Engineer: This site on thioredoxin from Kickxellomycotina is a stretch of largely nonpolar strand bordered by charged side chains. A binder has to cover the greasy part without stranding those charges away from water.

The target is: MRFSQRRLYSSKGGQVLEATEANFEKDVLESPVPTVVDFYADWCGPCKMLGPIIEKAVKKDARVNLAKVNVDENLTLASDYKITSLPTVVGFRNGEPVAAFVGMRPPAAVEEFIQSIATDTEK

The starting nanobody is: QVQLVESGGALVQPGGSLRLSCAASGFTSDDLVFRWYRQAPGKEREWVAGMIAVISYISYEDSVKGRFTISRDDARNTVYLQMNSLKPEDTAVYYCNVFDGKDYWGQGTQVTVSS

Analyst: All structures and outcomes here are computed rather than measured, with each effect drawn from a comparison of predicted interfaces. Numbering runs sequentially along each chain, without an antibody scheme.

Engineer: What does Arg35→Trp + Ile52→Val do? In the binder, Arg35 of CDR1 hydrogen-bonds to the backbone of target Val98, and Ile52 of CDR2 lies against target Pro97, Val98 and Ala99.

Analyst: It is predicted to diminish binding greatly, and no reliable bound arrangement emerges. A bulky indole may not fit, or valine may cover too little of the strand, but the two effects can't be separated.

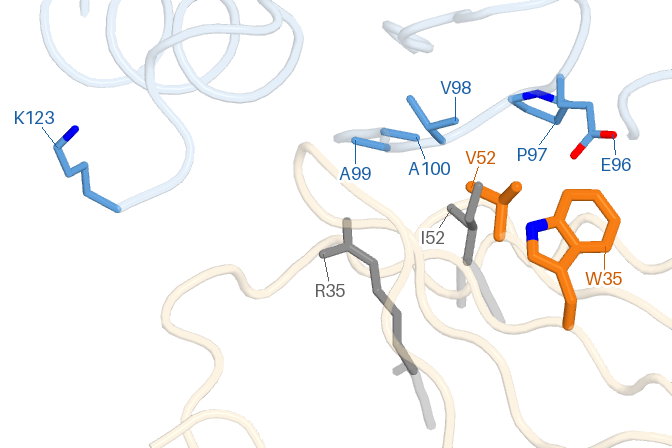
Arg35→Trp + Ile52→Val near target Pro97, Val98 and Ala99, with old side chains gray, new ones orange and target residues blue. In every panel, a dashed line is a polar contact in that particular model; the text counts only contacts that most of the models share.

Engineer: And Tyr57→Gln? That CDR2 ring rests on target Pro97.

Analyst: The variant underperforms in silico. Glutamine still reaches the proline, but binder Tyr37 loses its hydrogen bond to the backbone of target Lys123. An aromatic face probably suits the proline ring better than a flexible amide does.

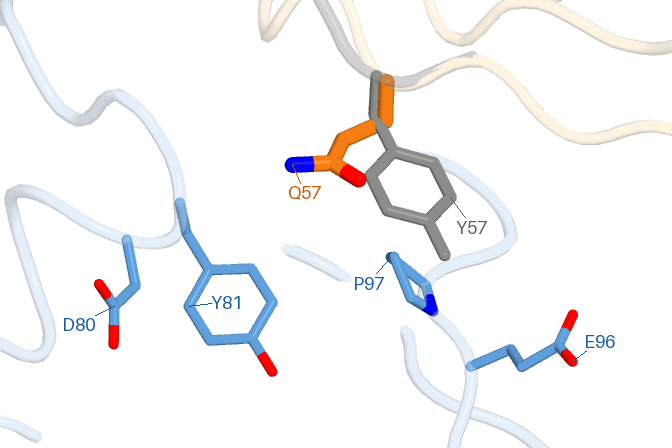
Tyr57→Gln beside target Glu96 and Pro97.

Engineer: What about Arg35→Lys, replacing the arginine that bonds to the backbone of target Val98?

Analyst: Predicted binding is essentially unchanged, and arginine stays. Lysine gives up that bond and lies against target Lys123, which suggests the bond is dispensable when a long, positive side chain remains.

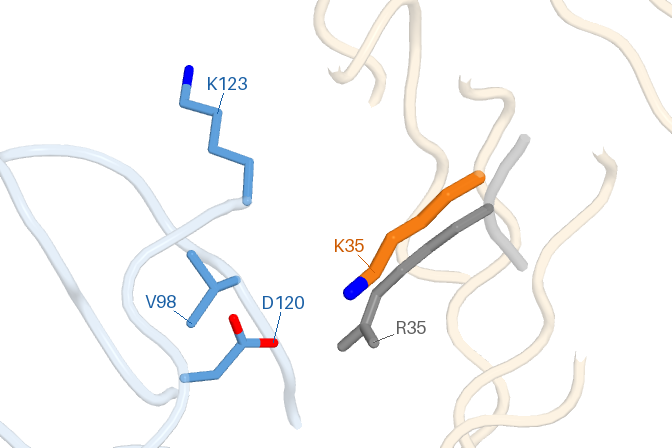
Arg35→Lys with target Val98, Asp120 and Lys123.

Engineer: How does Val33→Leu + Ser59→Tyr fare? The valine touches target Ala99, and the serine hydrogen-bonds to target Lys123.

Analyst: It is predicted to bind far worse, with no trustworthy placement on the target. Both edits enlarge small contact residues, so crowding is plausible at either position.

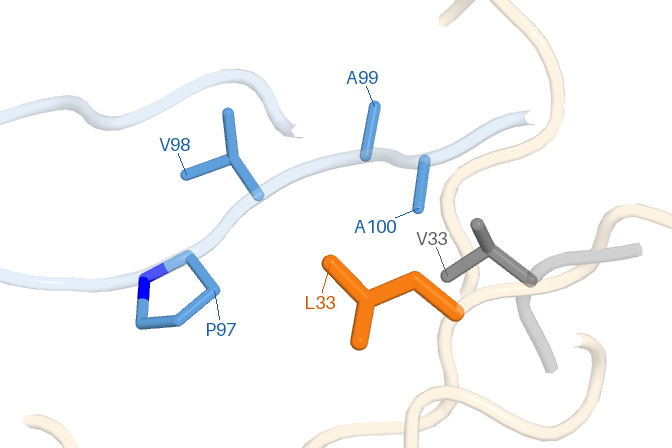
Val33→Leu near target Val98, Ala99 and Ala100.

Engineer: Consider Asp31→Thr + Ile55→Met. The aspartate contacts target Phe101 and forms a salt bridge with target Arg105, while the isoleucine sits against target Val90.

Analyst: The pair is expected to reduce affinity. Threonine keeps the phenylalanine contact, and binder Asp30 takes over the salt bridge. Methionine spreads across target Tyr81, Val90 and Ala100. Its flexibility may cost more than the wider contact repays, though either edit could be responsible.

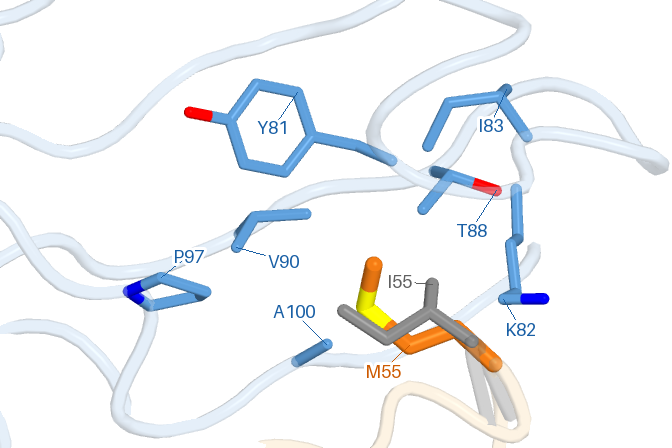
Ile55→Met among target Tyr81, Val90 and Ala100.

Engineer: What happens with Ile55→Val + Tyr57→Leu, at the contacts with target Val90 and Pro97 respectively?

Analyst: Predicted binding is sharply reduced. Valine misses target Val90 and only grazes nearby residues. Leucine meets target Tyr81, Lys82 and Pro97, and binder Tyr37 again loses its hydrogen bond. Shorter reach at position 55 and a missing ring at 57 may both contribute.

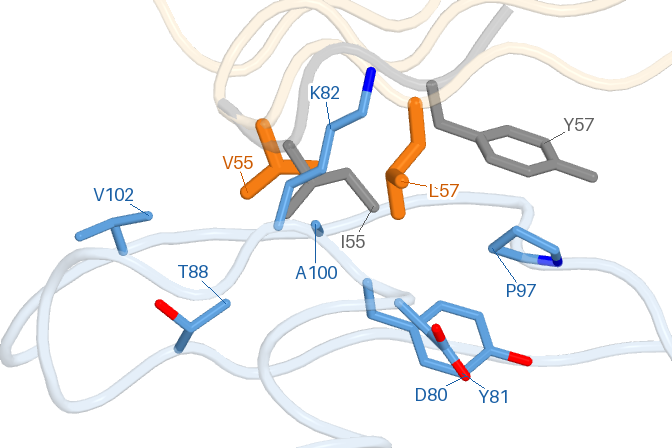
Ile55→Val + Tyr57→Leu with target Tyr81, Lys82, Thr88 and Pro97.

Engineer: And Ile55→Gln alone, at that same contact with target Val90?

Analyst: It underperforms badly in silico, and the complex can't be modelled with confidence. This isolates position 55 as sensitive. Likely the amide would have to shed water against a nonpolar surface that offers no hydrogen bonds in return.

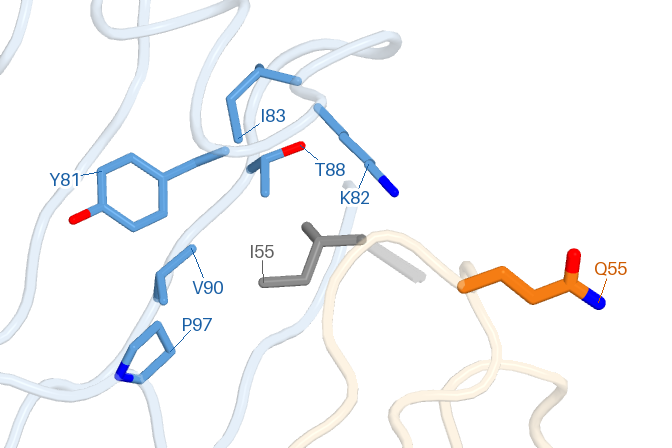
Ile55→Gln, overlaid on the earlier design's pose, near target Tyr81, Val90 and Pro97.

Engineer: What of Ser56→Asp + Gly101→Arg? The serine just brushes target Lys82, and the CDR3 glycine just brushes target Glu112.

Analyst: Expected affinity stays about level, so neither edit is kept. Aspartate forms a salt bridge with the lysine, and arginine leans on the glutamate. Pairing charges at an interface's edge may gain little because water already stabilizes them.

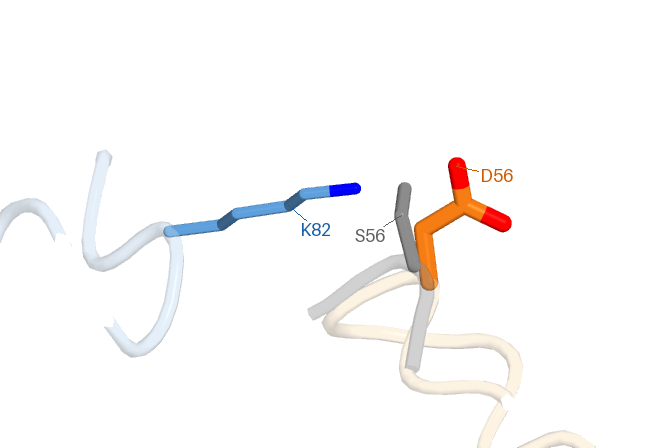
Ser56→Asp beside target Lys82.

Engineer: Take Tyr57→Arg + Phe99→Gln + Gly101→Tyr + Lys102→His. The old tyrosine covers target Pro97, the phenylalanine contacts target Ala99 and Ser116, and the other two skim target Glu112.

Analyst: This variant is predicted to bind worse. Arginine keeps the proline contact and pairs with target Glu96, and the new tyrosine meets target Glu112. Glutamine makes only glancing contacts, and histidine holds none. Lost aromatic packing may outweigh the additions.

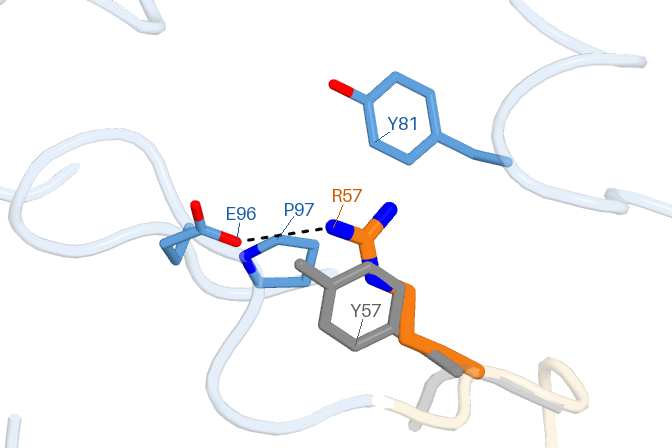
Tyr57→Arg with target Tyr81, Glu96 and Pro97.

Engineer: How about Ile55→Val + Gly101→Tyr, changing the contact with target Val90 and the faint one with target Glu112?

Analyst: That is expected to reduce affinity severely. Tyrosine reaches target Ala109, but valine again loses target Val90. Both variants with valine here fare poorly, which points to isoleucine's extra carbon, although neither isolates it.

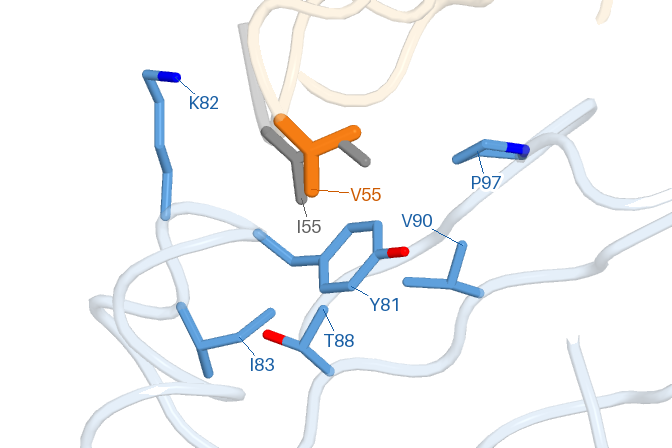
Ile55→Val near target Tyr81, Thr88 and Val90.

Engineer: What comes of Ser29→Arg + Val54→Asn + Ser56→Ala + Tyr57→Phe? Binder Ser29 has no stable contact. The valine touches target Ala100 and Val102, the other serine grazes target Lys82, and the tyrosine rests on target Pro97.

Analyst: Predicted binding is greatly reduced, with no dependable pose to inspect. Making the nonpolar contact at position 54 polar is one possible cause. The starting nanobody remains the best design so far.

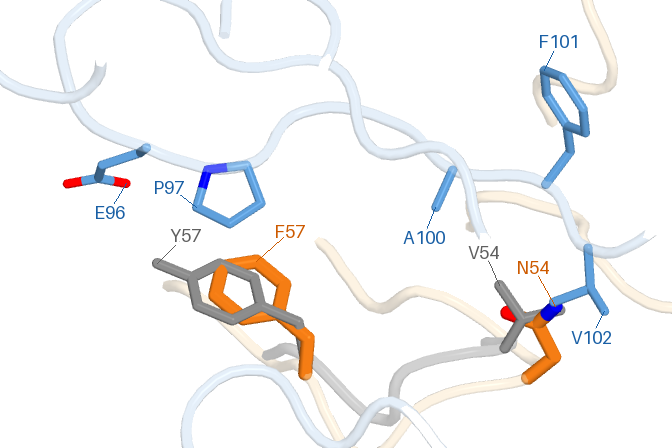
Val54→Asn + Tyr57→Phe, overlaid on the earlier design's pose, near target Pro97, Ala100 and Val102.

Engineer: And Ser29→Asp + Asp31→Asn + Phe34→Leu + Gly101→Tyr? Binder Ser29 and Phe34 have no lasting target contact, the aspartate engages target Phe101 and Arg105, and the glycine skims target Glu112.

Analyst: The combination is predicted to boost binding and becomes the best design so far. Asparagine keeps the contact with target Phe101 and hydrogen-bonds to the backbone of target Val102. Tyrosine lies against target Arg105 and Ala109, and the new aspartate lightly touches that arginine. Leucine stays off the target, while binder Val54 gains contact with target Phe101. The backbone bond and added ring may help, but no single edit can take the credit.

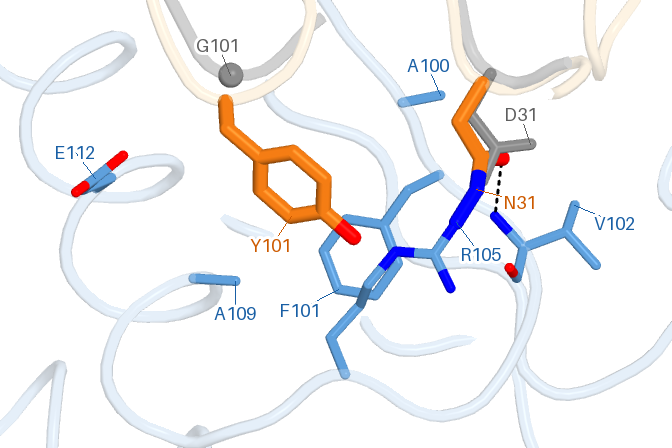
Asp31→Asn + Gly101→Tyr with target Phe101, Val102, Arg105 and Ala109.

Engineer: From that design, what does Asp29→Ser + Asn31→Asp do? The aspartate grazes target Arg105, and the asparagine engages target Phe101 and Val102.

Analyst: The reversal underperforms in silico. Serine has no steady partner. Binder Asp31 keeps the phenylalanine contact and regains its salt bridge but lacks the backbone bond, and binder Val54 loses target Phe101. So this pair matters, perhaps because asparagine's side chain can donate a hydrogen bond and aspartate's cannot.

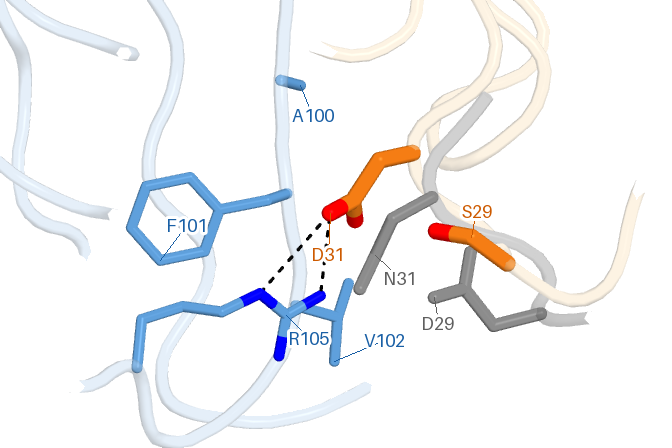
Asp29→Ser + Asn31→Asp near target Phe101, Val102 and Arg105.

Engineer: What about Thr28→Lys + Ala53→Val? Neither old residue consistently touches the target.

Analyst: Predicted binding is improved, and both edits carry forward. The new residues don't engage the target either. Elsewhere, binder Arg35 lies against target Lys123 and bonds to its backbone, and binder Arg45 pairs with target Glu122. An effect on loop shape is possible, but contacts at the edited positions don't explain the gain.

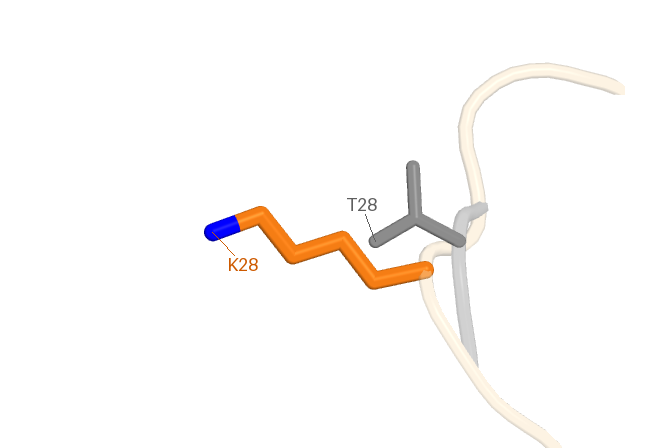
Thr28→Lys, with no target residue close enough to draw.

Engineer: Consider Asn31→Asp + Val33→Thr + Leu34→Phe + Ile58→Thr. The asparagine contacts target Phe101 and Val102, the valine meets target Ala99, and the others have no regular target partner.

Analyst: These are predicted to diminish binding. Aspartate again trades the backbone bond for a salt bridge with target Arg105. Binder Thr33 still meets the alanine, and positions 34 and 58 stay uninvolved. Binder Arg35 switches from target Lys123 to Val98, and binder Arg45 loses its salt bridge. This fits a preference for asparagine at 31, though a hydroxyl at 33 could also cost something.

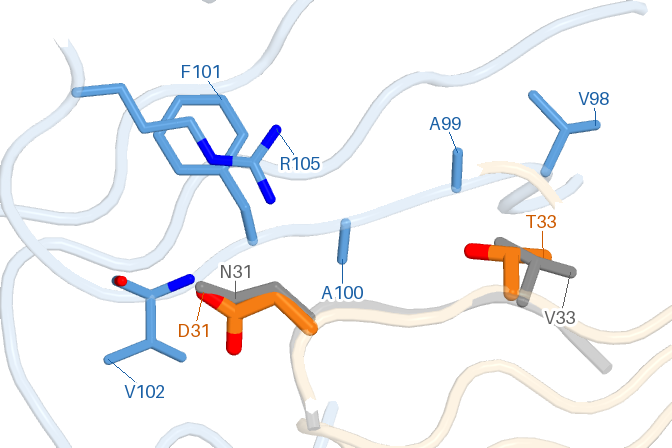
Asn31→Asp + Val33→Thr with target Ala99, Phe101, Val102 and Arg105.

Engineer: How does Ser56→Gly + Phe99→Asp + Tyr101→Gly + Asp103→Asn fare? The serine skims target Lys82, the phenylalanine covers target Ala99 and Ser116, the tyrosine now rests on target Glu112, and the aspartate has no stable contact.

Analyst: It is predicted to bind worse. Binder Asp99 sits near the like charge of target Asp120, and binder Gly101 loses contact. Positions 56 and 103 only brush target Lys82 and Asp120 respectively. Repulsion and the removal of two rings are plausible causes.

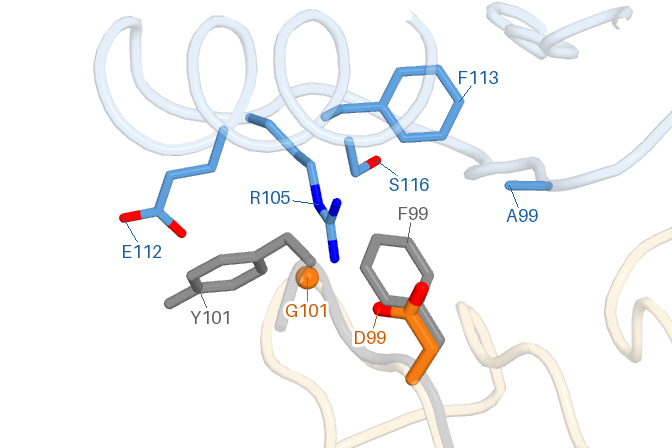
Phe99→Asp + Tyr101→Gly near target Ala99, Glu112, Phe113 and Ser116.

Engineer: And Leu32→Pro? This CDR1 leucine has no persistent target contact.

Analyst: It is expected to enhance affinity, giving a new best design so far. Proline makes no steady contact either. Binder Ile55 gains target Pro97, binder Phe99 gains target Glu112, and binder Arg35 moves its backbone bond from target Lys123 to Val98. Binder Asn31 loses its packing and its hydrogen bond, so that bond appears not to be essential. Proline restricts the backbone and may settle the loop in a way that seats the other loops better.

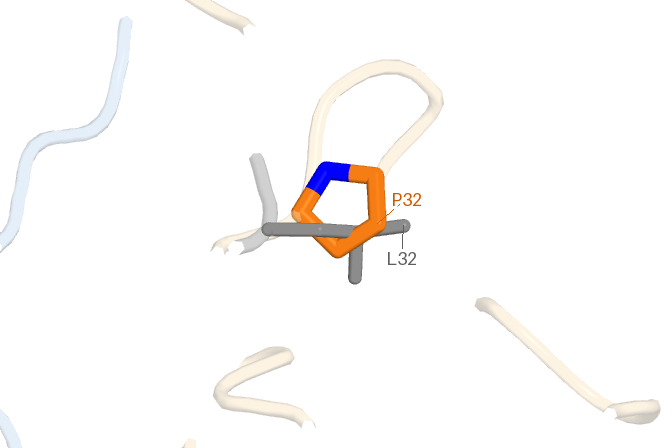
Leu32→Pro, with no target residue near enough to show.

Engineer: What does Tyr101→Gly do alone? In this design the tyrosine hydrogen-bonds to target Arg105 and lies against both that residue and target Ala109.

Analyst: Predicted binding is steeply reduced, so tyrosine stays. Glycine scarcely reaches target Glu112. Binder Phe99 shifts from target Glu112 to Ala99, binder Val54 loses target Phe101, and binder Tyr57 loses a hydrogen bond to target Glu96. This isolates the tyrosine's value here, and suggests that it steadies the wider interface.

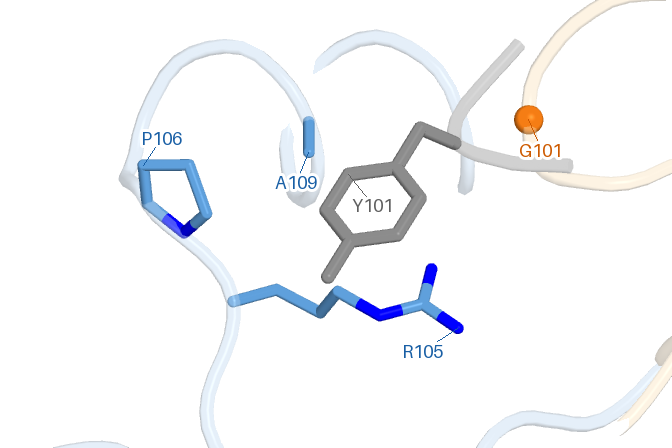
Tyr101→Gly beside target Arg105, Pro106 and Ala109.

Engineer: Which design is best overall?

Analyst: The one carrying Thr28→Lys + Ser29→Asp + Asp31→Asn + Leu32→Pro + Phe34→Leu + Ala53→Val + Gly101→Tyr. It far outperforms the start in silico, with a confidently modelled interface.

Its sequence is: QVQLVESGGALVQPGGSLRLSCAASGFKDDNPVLRWYRQAPGKEREWVAGMIVVISYISYEDSVKGRFTISRDDARNTVYLQMNSLKPEDTAVYYCNVFDYKDYWGQGTQVTVSS

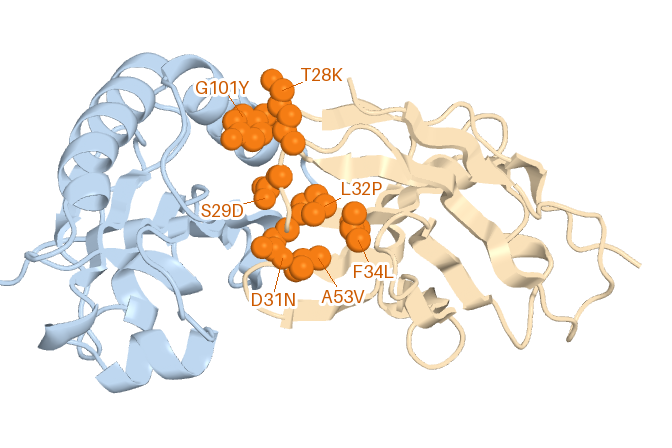
The whole final complex, with the target pale blue, the binder pale orange and side chains that differ from the start as orange spheres.

Engineer: So what does this target want from a binder?

Analyst: The predictions favor branched nonpolar side chains over its strands. Binder Val33, Ile52, Val54 and Ile55 together cover target Val90 and Pro97 through Phe101, with the clearest evidence for isoleucine at 55. Aromatic rings flank them: binder Tyr57 on target Pro97, binder Tyr101 on target Arg105 and Ala109, and binder Phe99 on the target helix at Glu112, Phe113 and Ser116. Single edits support both tyrosines, whereas the phenylalanine changes only alongside other residues.

In CDR1, the predictions favor proline at 32 and the pairing of Asn31 with Asp29, which ends up in a salt bridge with target Arg105. Position 35 accepts arginine or lysine. They disfavor a polar residue at 55 and removal of the flanking rings. Less certainly, they disfavor shortening 55, adding bulk at 33, 35 or 59, and placing an acid at 99. New salt bridges are not predicted to make up for lost packing.